# A nanobody against the helical face of an Hpt domain

The surface covered by this nanobody lay mainly on two helices of an Hpt domain-containing protein from Alphaproteobacteria. It combined exposed nonpolar side chains with several charged ones and ran onto a short neighboring strand.

Target sequence: METKAKLRITIDKDLEDIVPGYLENREKDVILLPQAIRENNFDSLKMIGHRMKGSGAGYGFQQISDIGNSIEQAAAIQDLATIRDCLDQLIDYLGKIEVVYE

Starting nanobody sequence: DVQLVESGGGLVNPGGSLRLSCAASGRDFSSYNMGWFRQAPGKEREFVVAILRFGGTYDAVSLEGRFTISRDNAKNTVYLQINSLRPEDTAVYYCASREGLPPDGLPRPEDFDYWGQGTLVTVSS

A model of the two together, with the target as the first chain:
């Protein structure tokens, strides 16, 4: 059993009123993705990937943008295995980040 | 390690509302996903609702949205608002916590690491 490691993400203090809601919405994506995968709902998978891709880097979460791009591309070719791997990466990332405002 | 203490249980009338609290002690509360389970007499412990570390929530579909979870990281406390109470909601309610990933599918008791002693909710008939 691995010891949990944290990843410090330093974000501009001007964003402290916005980032908590942004991260809450990414957790909603974590809740929605398994259902969309089970239903083979590639339109929903592409939409979720697209919004993750377009938003993560602007808030300081480049890895969320990278994962979102991978989900969107995998959904376009109906590659569920890659989407499942991306979901695991997103879950791991959200579980280990520690946000600090400066 | 985390210690969890539930409070707010009691006797309520059908159609009423009740708010349960779960006070957490120990380090790093903001890193935990928190959940509520319940156990009616003679039944297995069942999942009610959970809240992830950043506020994402999910619940058991069969409970029809009557159960709302919230968290206050500044007070290390999780709340369960129970509305439109029915006699079948009578149970011991347990607060539970886990670190890391939400489970795939409906959460089970073995998915959670730390548990409170429970608080009894009785809905009169």
């Amino acid at each position: 059993m691995e010891t949990k490691a944290k990843l410090r993400i330093t974000i501009d203090k001007d964003l402290e009123d916005i980032v908590p809601g942004y991260l809450e919405n990414r957790e909603k994506d974590v809740i929605l993705l398994p259902q969309a995968i089970r239903e083979n709902n590639f339109d929903s998978l592409k939409m979720i990937g697209h919004r993750m891709k377009g938003s993560g880097a602007g808030y300081g979460f480049q890895q969320i943008s990278d994962i979102g791009n991978s989900i969107e591309q995998a959904a376009a070719i109906q590659d569920l295995a890659t989407i499942r791997d991306c979901l695991d990466q997103l879950i791991d990332y959200l579980g280990k980040i520690e946000v600090v405002y400066e | 390690d985390v210690q969890l203490v539930e409070s707010g249980g009691g006797l309520v009338n059908p159609g009423g509302s009740l708010r349960l609290s779960c006070a957490a002690s120990g380090r790093d509360f903001s890193s935990y996903n928190m959940g509520w389970f319940r156990q009616a007499p003679g039944k297995e412990r069942e999942f009610v609702v959970a809240i992830l570390r950043f506020g994402g929530t999910y619940d058991a579909v069969s409970l029809e949205g009557r159960f709302t979870i919230s968290r206050d990281n500044a007070k290390n406390t999780v709340y369960l608002q129970i509305n439109s109470l029915r006699p079948e909601d009578t149970a011991v309610y347990y607060c539970a916590s886990r670190e890391g990933l939400p489970p795939d599918g409906l959460p089970r008791p073995e998915d959670f690491d730390y548990w409170g002693q429970g608080t009894l909710v009785t809905v009169s008939s």

Numbering ran sequentially along each chain, without an antibody numbering scheme. Nothing was measured in a laboratory: all structures and outcomes were computed.

The binder's CDR2 loop lay against target Glu27, with CDR3 over target Val30 and Ile91 and CDR1 near target Lys6 and Glu98. Each mutant was built on, and compared with, the best design so far, called the baseline. Substitutions always refer to the binder.

## The CDR2 turn

The first mutant was Gly56Ala/Tyr58Gln. In CDR2, the backbone of Gly56 had hydrogen-bonded to target Glu27, and Tyr58 had packed against target Ile31. Predicted affinity rose far above that of the starting design, and the pair became part of the baseline.

Ala56 kept the backbone bond and added packing against target Glu27 and Lys28, while Gln58 still met Ile31. The new methyl group plausibly filled a small space beside the helix, although the credit could not be divided between the substitutions.

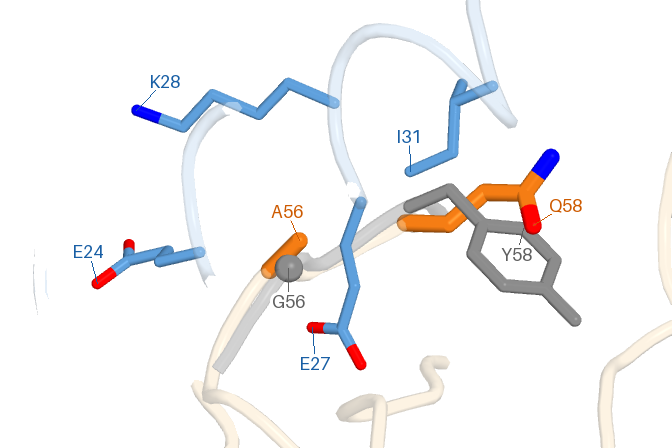
Gly56Ala/Tyr58Gln, with old side chains in gray, new ones in orange, and target Glu24, Glu27, Lys28 and Ile31 in blue. Throughout, dashed lines are the polar contacts of just the one model drawn; some don't hold up in repeat predictions, and the text doesn't count them.

Gly55Pro/Asp113Gln changed a CDR2 glycine whose backbone also bonded to target Glu27, along with a CDR3 aspartate that had no steady contact. This mutant was predicted to engage the target far less strongly than the baseline did, and it had no reliable docked structure. Proline lacks an amide hydrogen and restricts the backbone, so it may have disrupted the turn, though Gln113 could also have contributed.

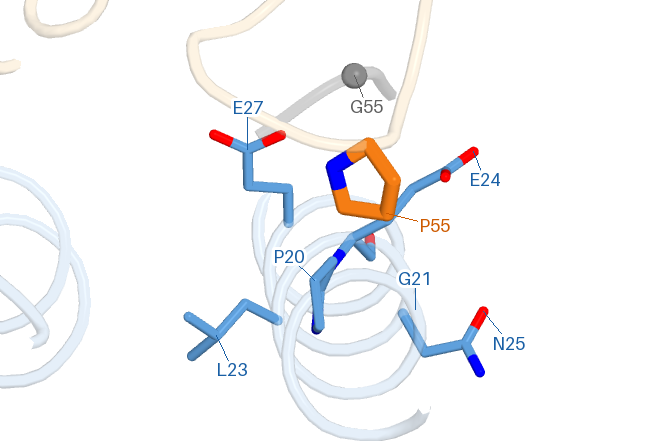
Gly55Pro laid onto the baseline pose, near target Pro20, Leu23, Glu24 and Glu27.

## CDR3 and the neighboring CDR2 side chains

Leu101Tyr replaced a CDR3 leucine that rested on target Ile91 and Leu94. With tyrosine in place, the binder was predicted to outbind the baseline, and the substitution was carried forward.

Tyr101 retained both contacts, extended its packing to target Val30 and Glu27, and hydrogen-bonded to Glu27. Tyrosine probably suited the site because its ring could cover nonpolar surface while its hydroxyl reached a carboxylate. Farther along the loop, the backbones of binder Pro103 and Asp104 gained bonds to target Arg84 and Arg38, respectively.

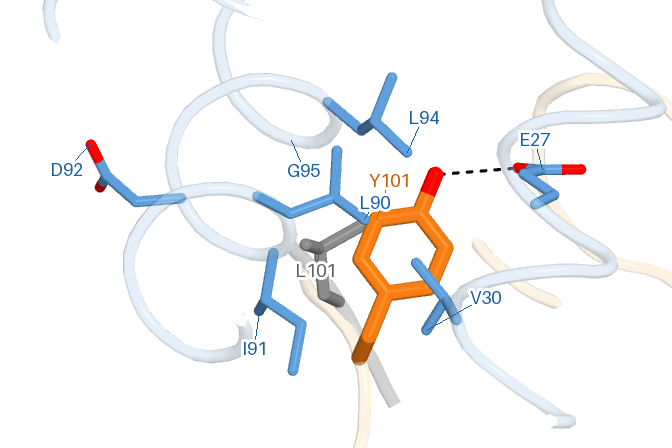
Leu101Tyr among target Glu27, Val30, Ile91 and Leu94.

Gly105Leu added a side chain where CDR3 had only grazed target Pro34. Predicted affinity stayed about level, so the baseline was unchanged. Leu105 packed on target Val30 and Pro34, but binder Tyr101 lost its contact with Val30, and the backbone bonds to target Arg84 and Arg38 disappeared. The new packing seemed to be offset by these losses.

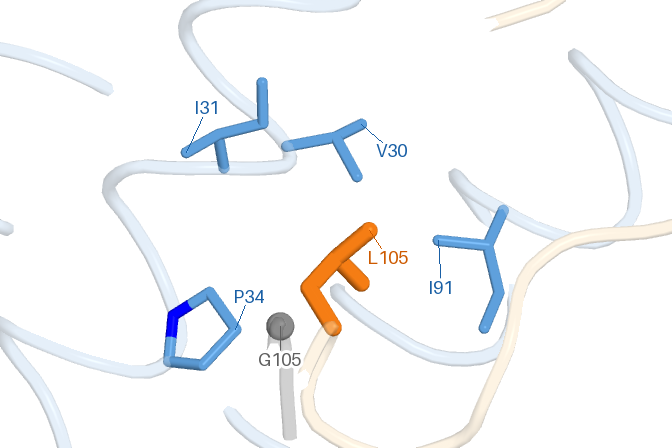
Gly105Leu beside target Val30, Ile31, Pro34 and Ile91.

In Leu52Lys/Pro103Tyr, the original CDR2 leucine had packed on target Glu27 and Ile31, and the CDR3 proline had made the backbone bond to target Arg84. The mutant was predicted to engage the target less strongly than the baseline did and was set aside.

Lys52 kept the packing but formed no salt bridge with Glu27. Tyr103 spread over target Pro34, Leu87, Asp88 and Ile91, while the loop's bonds to Arg84 and Arg38 were lost. Either a charge in a packed position or the loss of proline's stiffness could have outweighed the added surface.

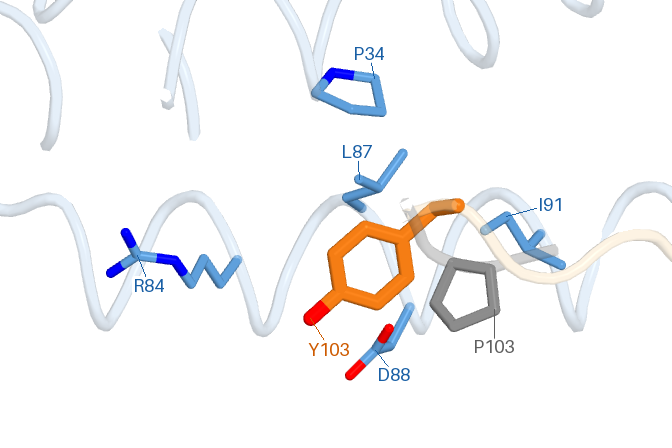
Pro103Tyr with target Pro34, Arg84, Leu87, Asp88 and Ile91.

Phe54Lys/Tyr101Ile exchanged two aromatic residues. The CDR2 phenylalanine had lain against target Leu23, Glu27, Leu94 and Ile97, and Tyr101 had spanned the two helices. With both substitutions in place, the binder was expected to fall far short of the baseline, and no dependable pose emerged. Lysine was a poor chemical match for the largely nonpolar site at 54, and isoleucine could not supply tyrosine's hydrogen bond. Either might have been responsible.

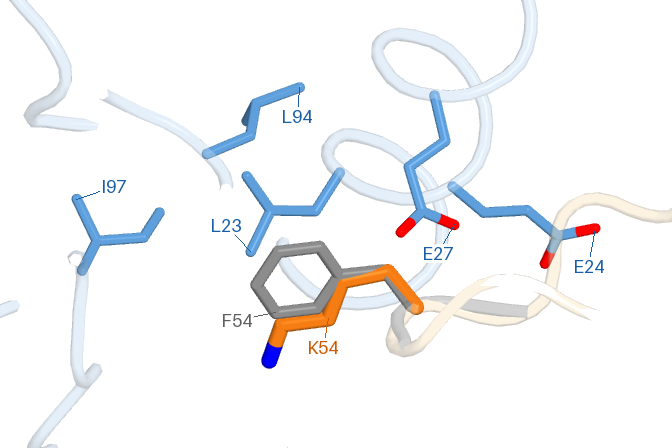
Phe54Lys laid onto the baseline pose, among target Leu23, Glu27, Leu94 and Ile97.

## The strand edge and the adjoining loops

Ser31Arg/Asp104Trp altered a CDR1 serine hydrogen-bonded to target Glu98 and the CDR3 aspartate whose backbone bonded to target Arg38. Computed affinity remained about that of the baseline, and neither substitution was kept.

Arg31 formed a salt bridge with Glu98, packed on target Lys6 and bonded to the backbone of target Gly95. Trp104 covered target Pro34, Arg84 and Leu87, but the CDR3 backbone bonds were again lost. Extra contacts at these margins apparently brought little net benefit.

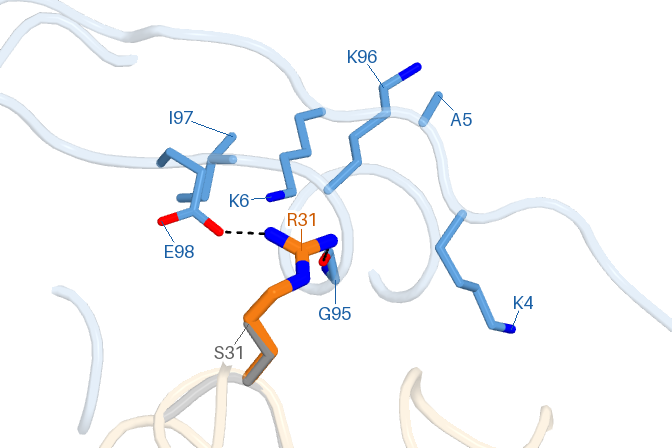
Ser31Arg near target Lys6, Gly95 and Glu98.

Leu52Arg/Ala56Arg introduced positive charges at CDR2 positions that had packed on target Glu27, with Leu52 also meeting Ile31 and Ala56 meeting Lys28. The mutant was predicted to engage the target much more weakly than the baseline did, and its placement was uncertain. Although Glu27 offered an opposite charge, the loop already surrounded it closely and may have had no room for two arginines.

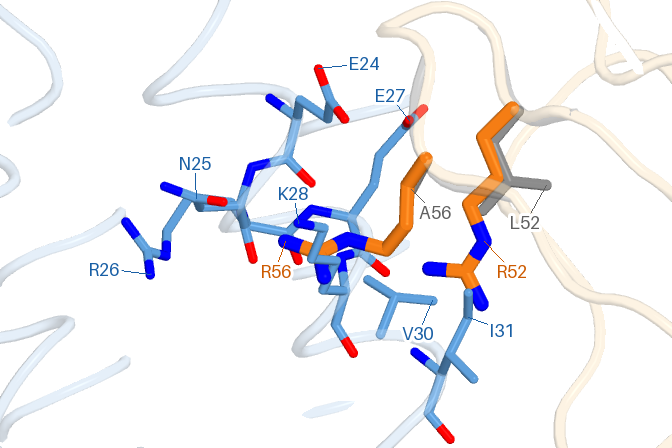
Leu52Arg/Ala56Arg laid onto the baseline pose, facing target Glu27, Lys28 and Ile31.

Ser31Trp/Phe54Val replaced the serine bonded to target Glu98 and the ring lying among target Leu23, Leu94 and Ile97. With this pair in place, the binder was predicted to underperform the baseline by a wide margin, with no trustworthy pose. Valine was nonpolar but probably too short to fill the ring's place, although this mutant alone could not exclude an effect of Trp31.

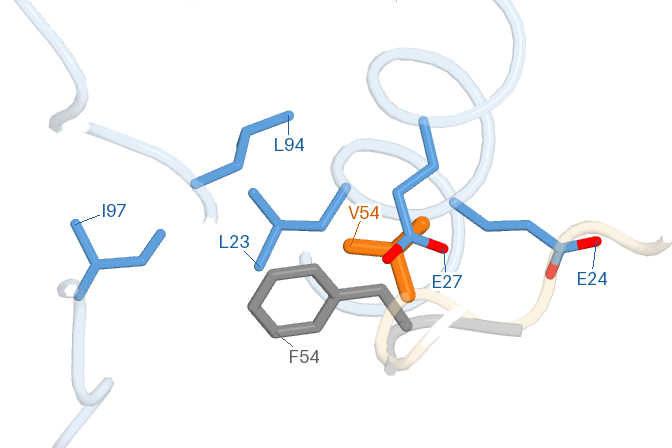
Phe54Val laid onto the baseline pose, near target Leu23, Glu27, Leu94 and Ile97.

Arg53Leu/Leu106Tyr changed a CDR3 leucine that only brushed target Arg38 and a much more involved CDR2 arginine. Arg53 had formed a salt bridge with target Glu98 and hydrogen bonds to the backbone of target Leu94, Gly95 and Ile97. Predicted affinity sank below the baseline's, and the pair was dropped.

Leu53 retained only a backbone bond to target Glu27, and Tyr106 found no steady partner. The lost polar network was the likelier cause, since arginine can donate hydrogen bonds to the carbonyls exposed at a helix end and leucine's side chain cannot.

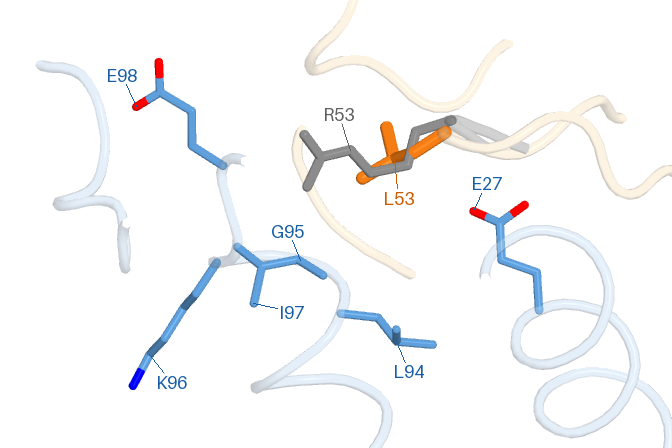
Arg53Leu beside target Glu27, Leu94, Gly95, Ile97 and Glu98.

Asn33His changed a CDR1 residue in marginal contact with target Glu27. The mutant was computed to engage the target about as strongly as the baseline did and was not adopted. His33 remained just as peripheral. Binder Asp104 traded its backbone bond to target Arg38 for a salt bridge, with no evident net gain.

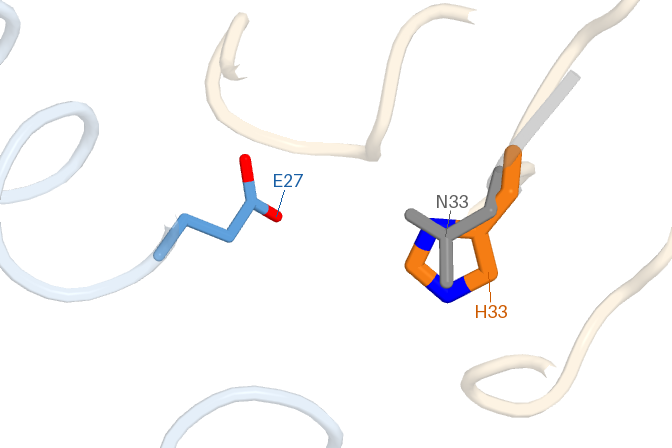
Asn33His near target Glu27.

Ser31Trp/Ala56Val enlarged both the serine facing target Glu98 and the alanine against target Glu27 and Lys28. With these in place, the binder was expected roughly to match the baseline, which was retained.

Trp31 packed on target Lys6, Lys96, Ile97 and Glu98 in place of the serine's hydrogen bond. Val56 kept alanine's contacts and reached target Glu24. Because tryptophan was accommodated here, Phe54Val became the more probable cause of the decline in Ser31Trp/Phe54Val.

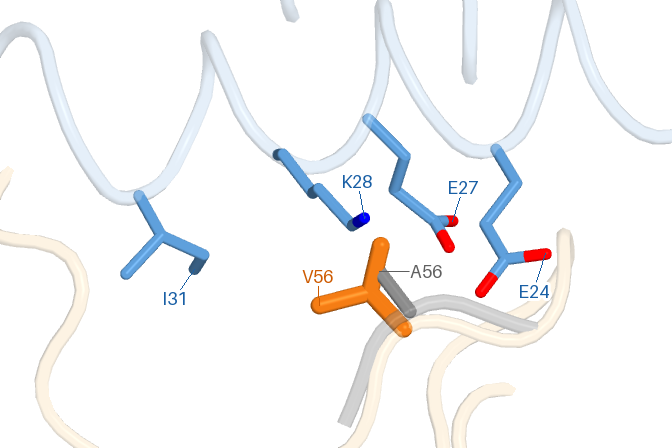
Ala56Val against target Glu24, Glu27, Lys28 and Ile31.

## Around target Glu27 and at the rim

Ala56Arg changed only the alanine packed on target Glu27 and Lys28. Predicted affinity fell far below the baseline's, and the binder could not be placed reliably. Arg56 was therefore enough to account for the result of Leu52Arg/Ala56Arg. Since glycine, alanine and valine had all fitted, arginine's length, or its charge beside Lys28, was the likely difficulty.

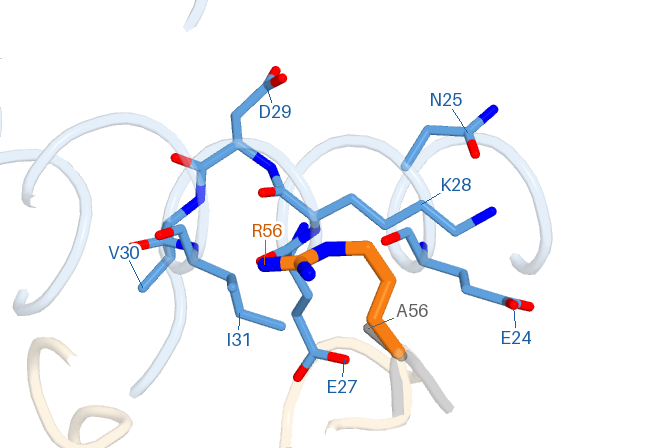
Ala56Arg laid onto the baseline pose, near target Glu24, Glu27, Lys28 and Ile31.

Arg53Val/Glu99Gln replaced the arginine linked to target Glu98 and the helix end, together with a CDR3 glutamate in faint contact with target Lys4 and Lys6. The mutant was predicted to engage the target far less strongly than the baseline did and gave no credible pose. Like leucine, valine could not reproduce arginine's polar bonds. Its branching close to the backbone might have added strain, but the part played by Gln99 was not isolated.

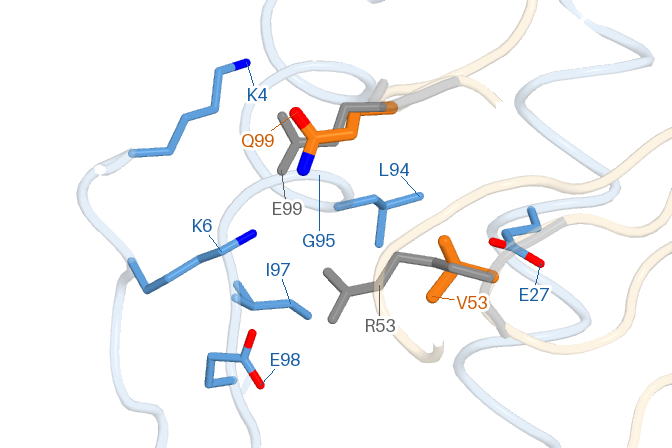
Arg53Val/Glu99Gln laid onto the baseline pose, with target Lys4, Lys6, Leu94, Gly95, Ile97 and Glu98.

Arg27Ile changed a CDR1 arginine that had no persistent contact with the target. With isoleucine there, the binder was predicted to perform about like the baseline, and the substitution was not kept. Ile27 also lacked a steady partner, as expected for a position outside the interface.

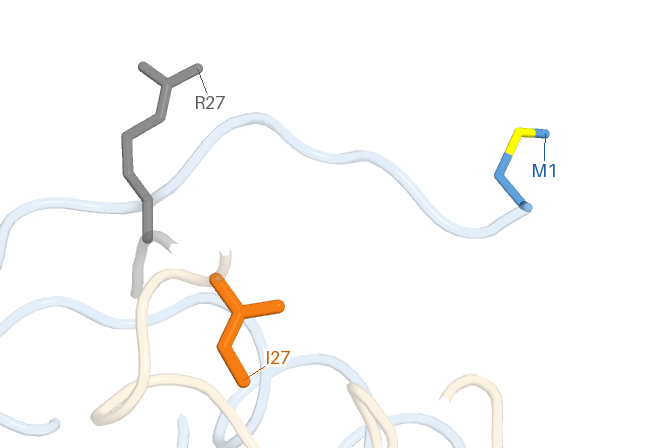
Arg27Ile near target Met1.

Leu52Ile exchanged the leucine on target Glu27 and Ile31 for its isomer. Computed affinity dropped far below the baseline's, leaving no well-defined complex. Size and hydrophobicity were nearly unchanged, so shape was the probable cause. Isoleucine branches at the beta carbon, whereas leucine and lysine, both of which had allowed docking, do not.

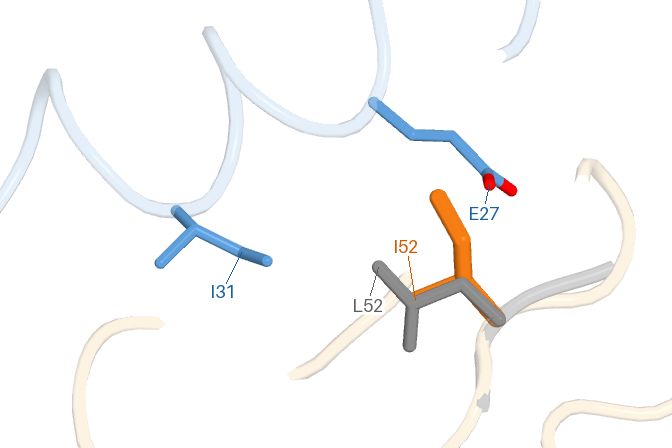
Leu52Ile laid onto the baseline pose, against target Glu27 and Ile31.

Tyr101Gly/Gly105Ser removed the side chain that joined target Glu27 to Val30, Ile91 and Leu94, and altered the glycine skimming target Pro34. The mutant was predicted to engage the target much less strongly than the baseline did, and its docking was unresolved. Position 105 had already accepted leucine, so the space left at 101 was the more plausible explanation.

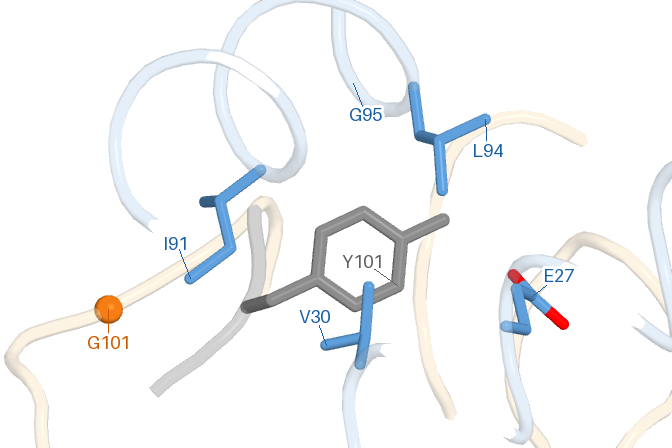
Tyr101Gly laid onto the baseline pose, near target Glu27, Val30, Ile91 and Leu94.

Phe54His/Tyr101Phe substituted other rings for the phenylalanine on target Leu23, Leu94 and Ile97 and the tyrosine bonded to target Glu27. With both in place, the binder was expected to trail the baseline by a large margin, and no convincing pose was found. Phe101 lacked the hydroxyl, but so had the original leucine, which docked. Suspicion therefore fell more on the smaller, more polar His54, though the two effects were not separated.

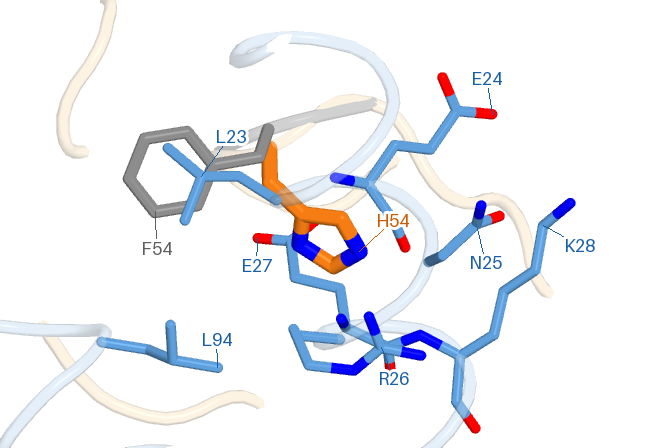
Phe54His laid onto the baseline pose, among target Leu23, Glu24, Glu27 and Leu94.

Gly55Phe/Glu99Arg changed the CDR2 glycine whose backbone bonded to target Glu27 and the glutamate at the fringe of target Lys4 and Lys6. Predicted affinity rose above the baseline's, and both substitutions were carried forward.

Phe55 preserved the backbone bond without adding steady packing, Arg99 had no stable contact, and binder Pro103 lost its bond to target Arg84. These contacts did not explain the gain. The fit of phenylalanine did suggest that proline's earlier difficulty lay in its backbone rather than its bulk.

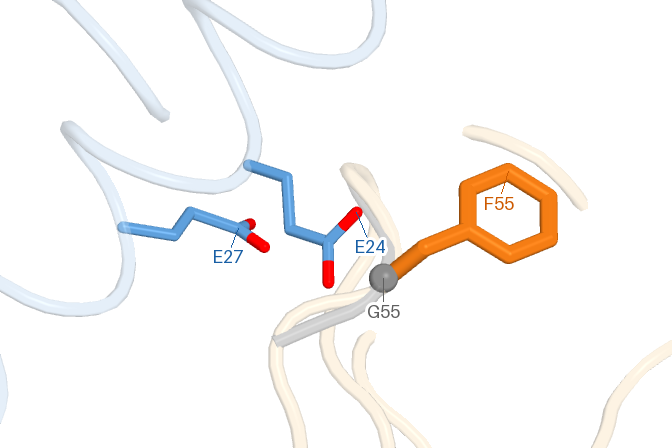
Gly55Phe beside target Glu24 and Glu27.

## The assembled interface

The best design overall was Gly55Phe/Gly56Ala/Tyr58Gln/Glu99Arg/Leu101Tyr. It had a confidently modelled interface and was predicted to bind far better than the starting nanobody.

Final nanobody sequence: DVQLVESGGGLVNPGGSLRLSCAASGRDFSSYNMGWFRQAPGKEREFVVAILRFFATQDAVSLEGRFTISRDNAKNTVYLQINSLRPEDTAVYYCASRRGYPPDGLPRPEDFDYWGQGTLVTVSS

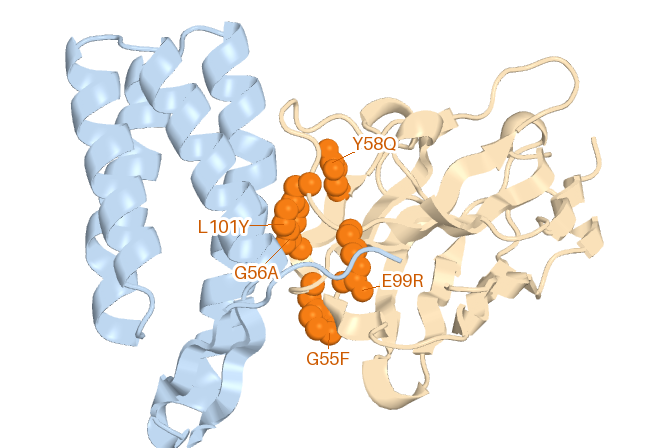
The whole final complex, with the target in pale blue, the binder in pale orange, and side chains differing from the start as orange spheres.

## What this surface asked of a binder

The predictions favored a CDR2 backbone that bonded to target Glu27 through binder positions 53 to 56, with closely fitting side chains around it. They favored leucine at 52 against target Ile31, arginine at 53 for the helix end and target Glu98, and phenylalanine at 54 against target Leu23, Leu94 and Ile97. The evidence for 53 and 54 came entirely from double mutants. Position 56 suited a small nonpolar residue such as alanine or valine. In CDR3, tyrosine at 101 was preferred to leucine, pairing nonpolar packing with another bond to Glu27. Gln58, Phe55 and Arg99 belonged to favored pairs, but their individual value was unknown.

The predictions argued most directly against isoleucine at 52 and arginine at 56. Less directly, they disfavored proline at 55, aliphatic replacements at 53, smaller or more polar residues at 54, and glycine at 101. Larger side chains at 31, 104 and 105 added contacts without a clear predicted gain, so the favored designs were those that preserved and refined the fit around target Glu27.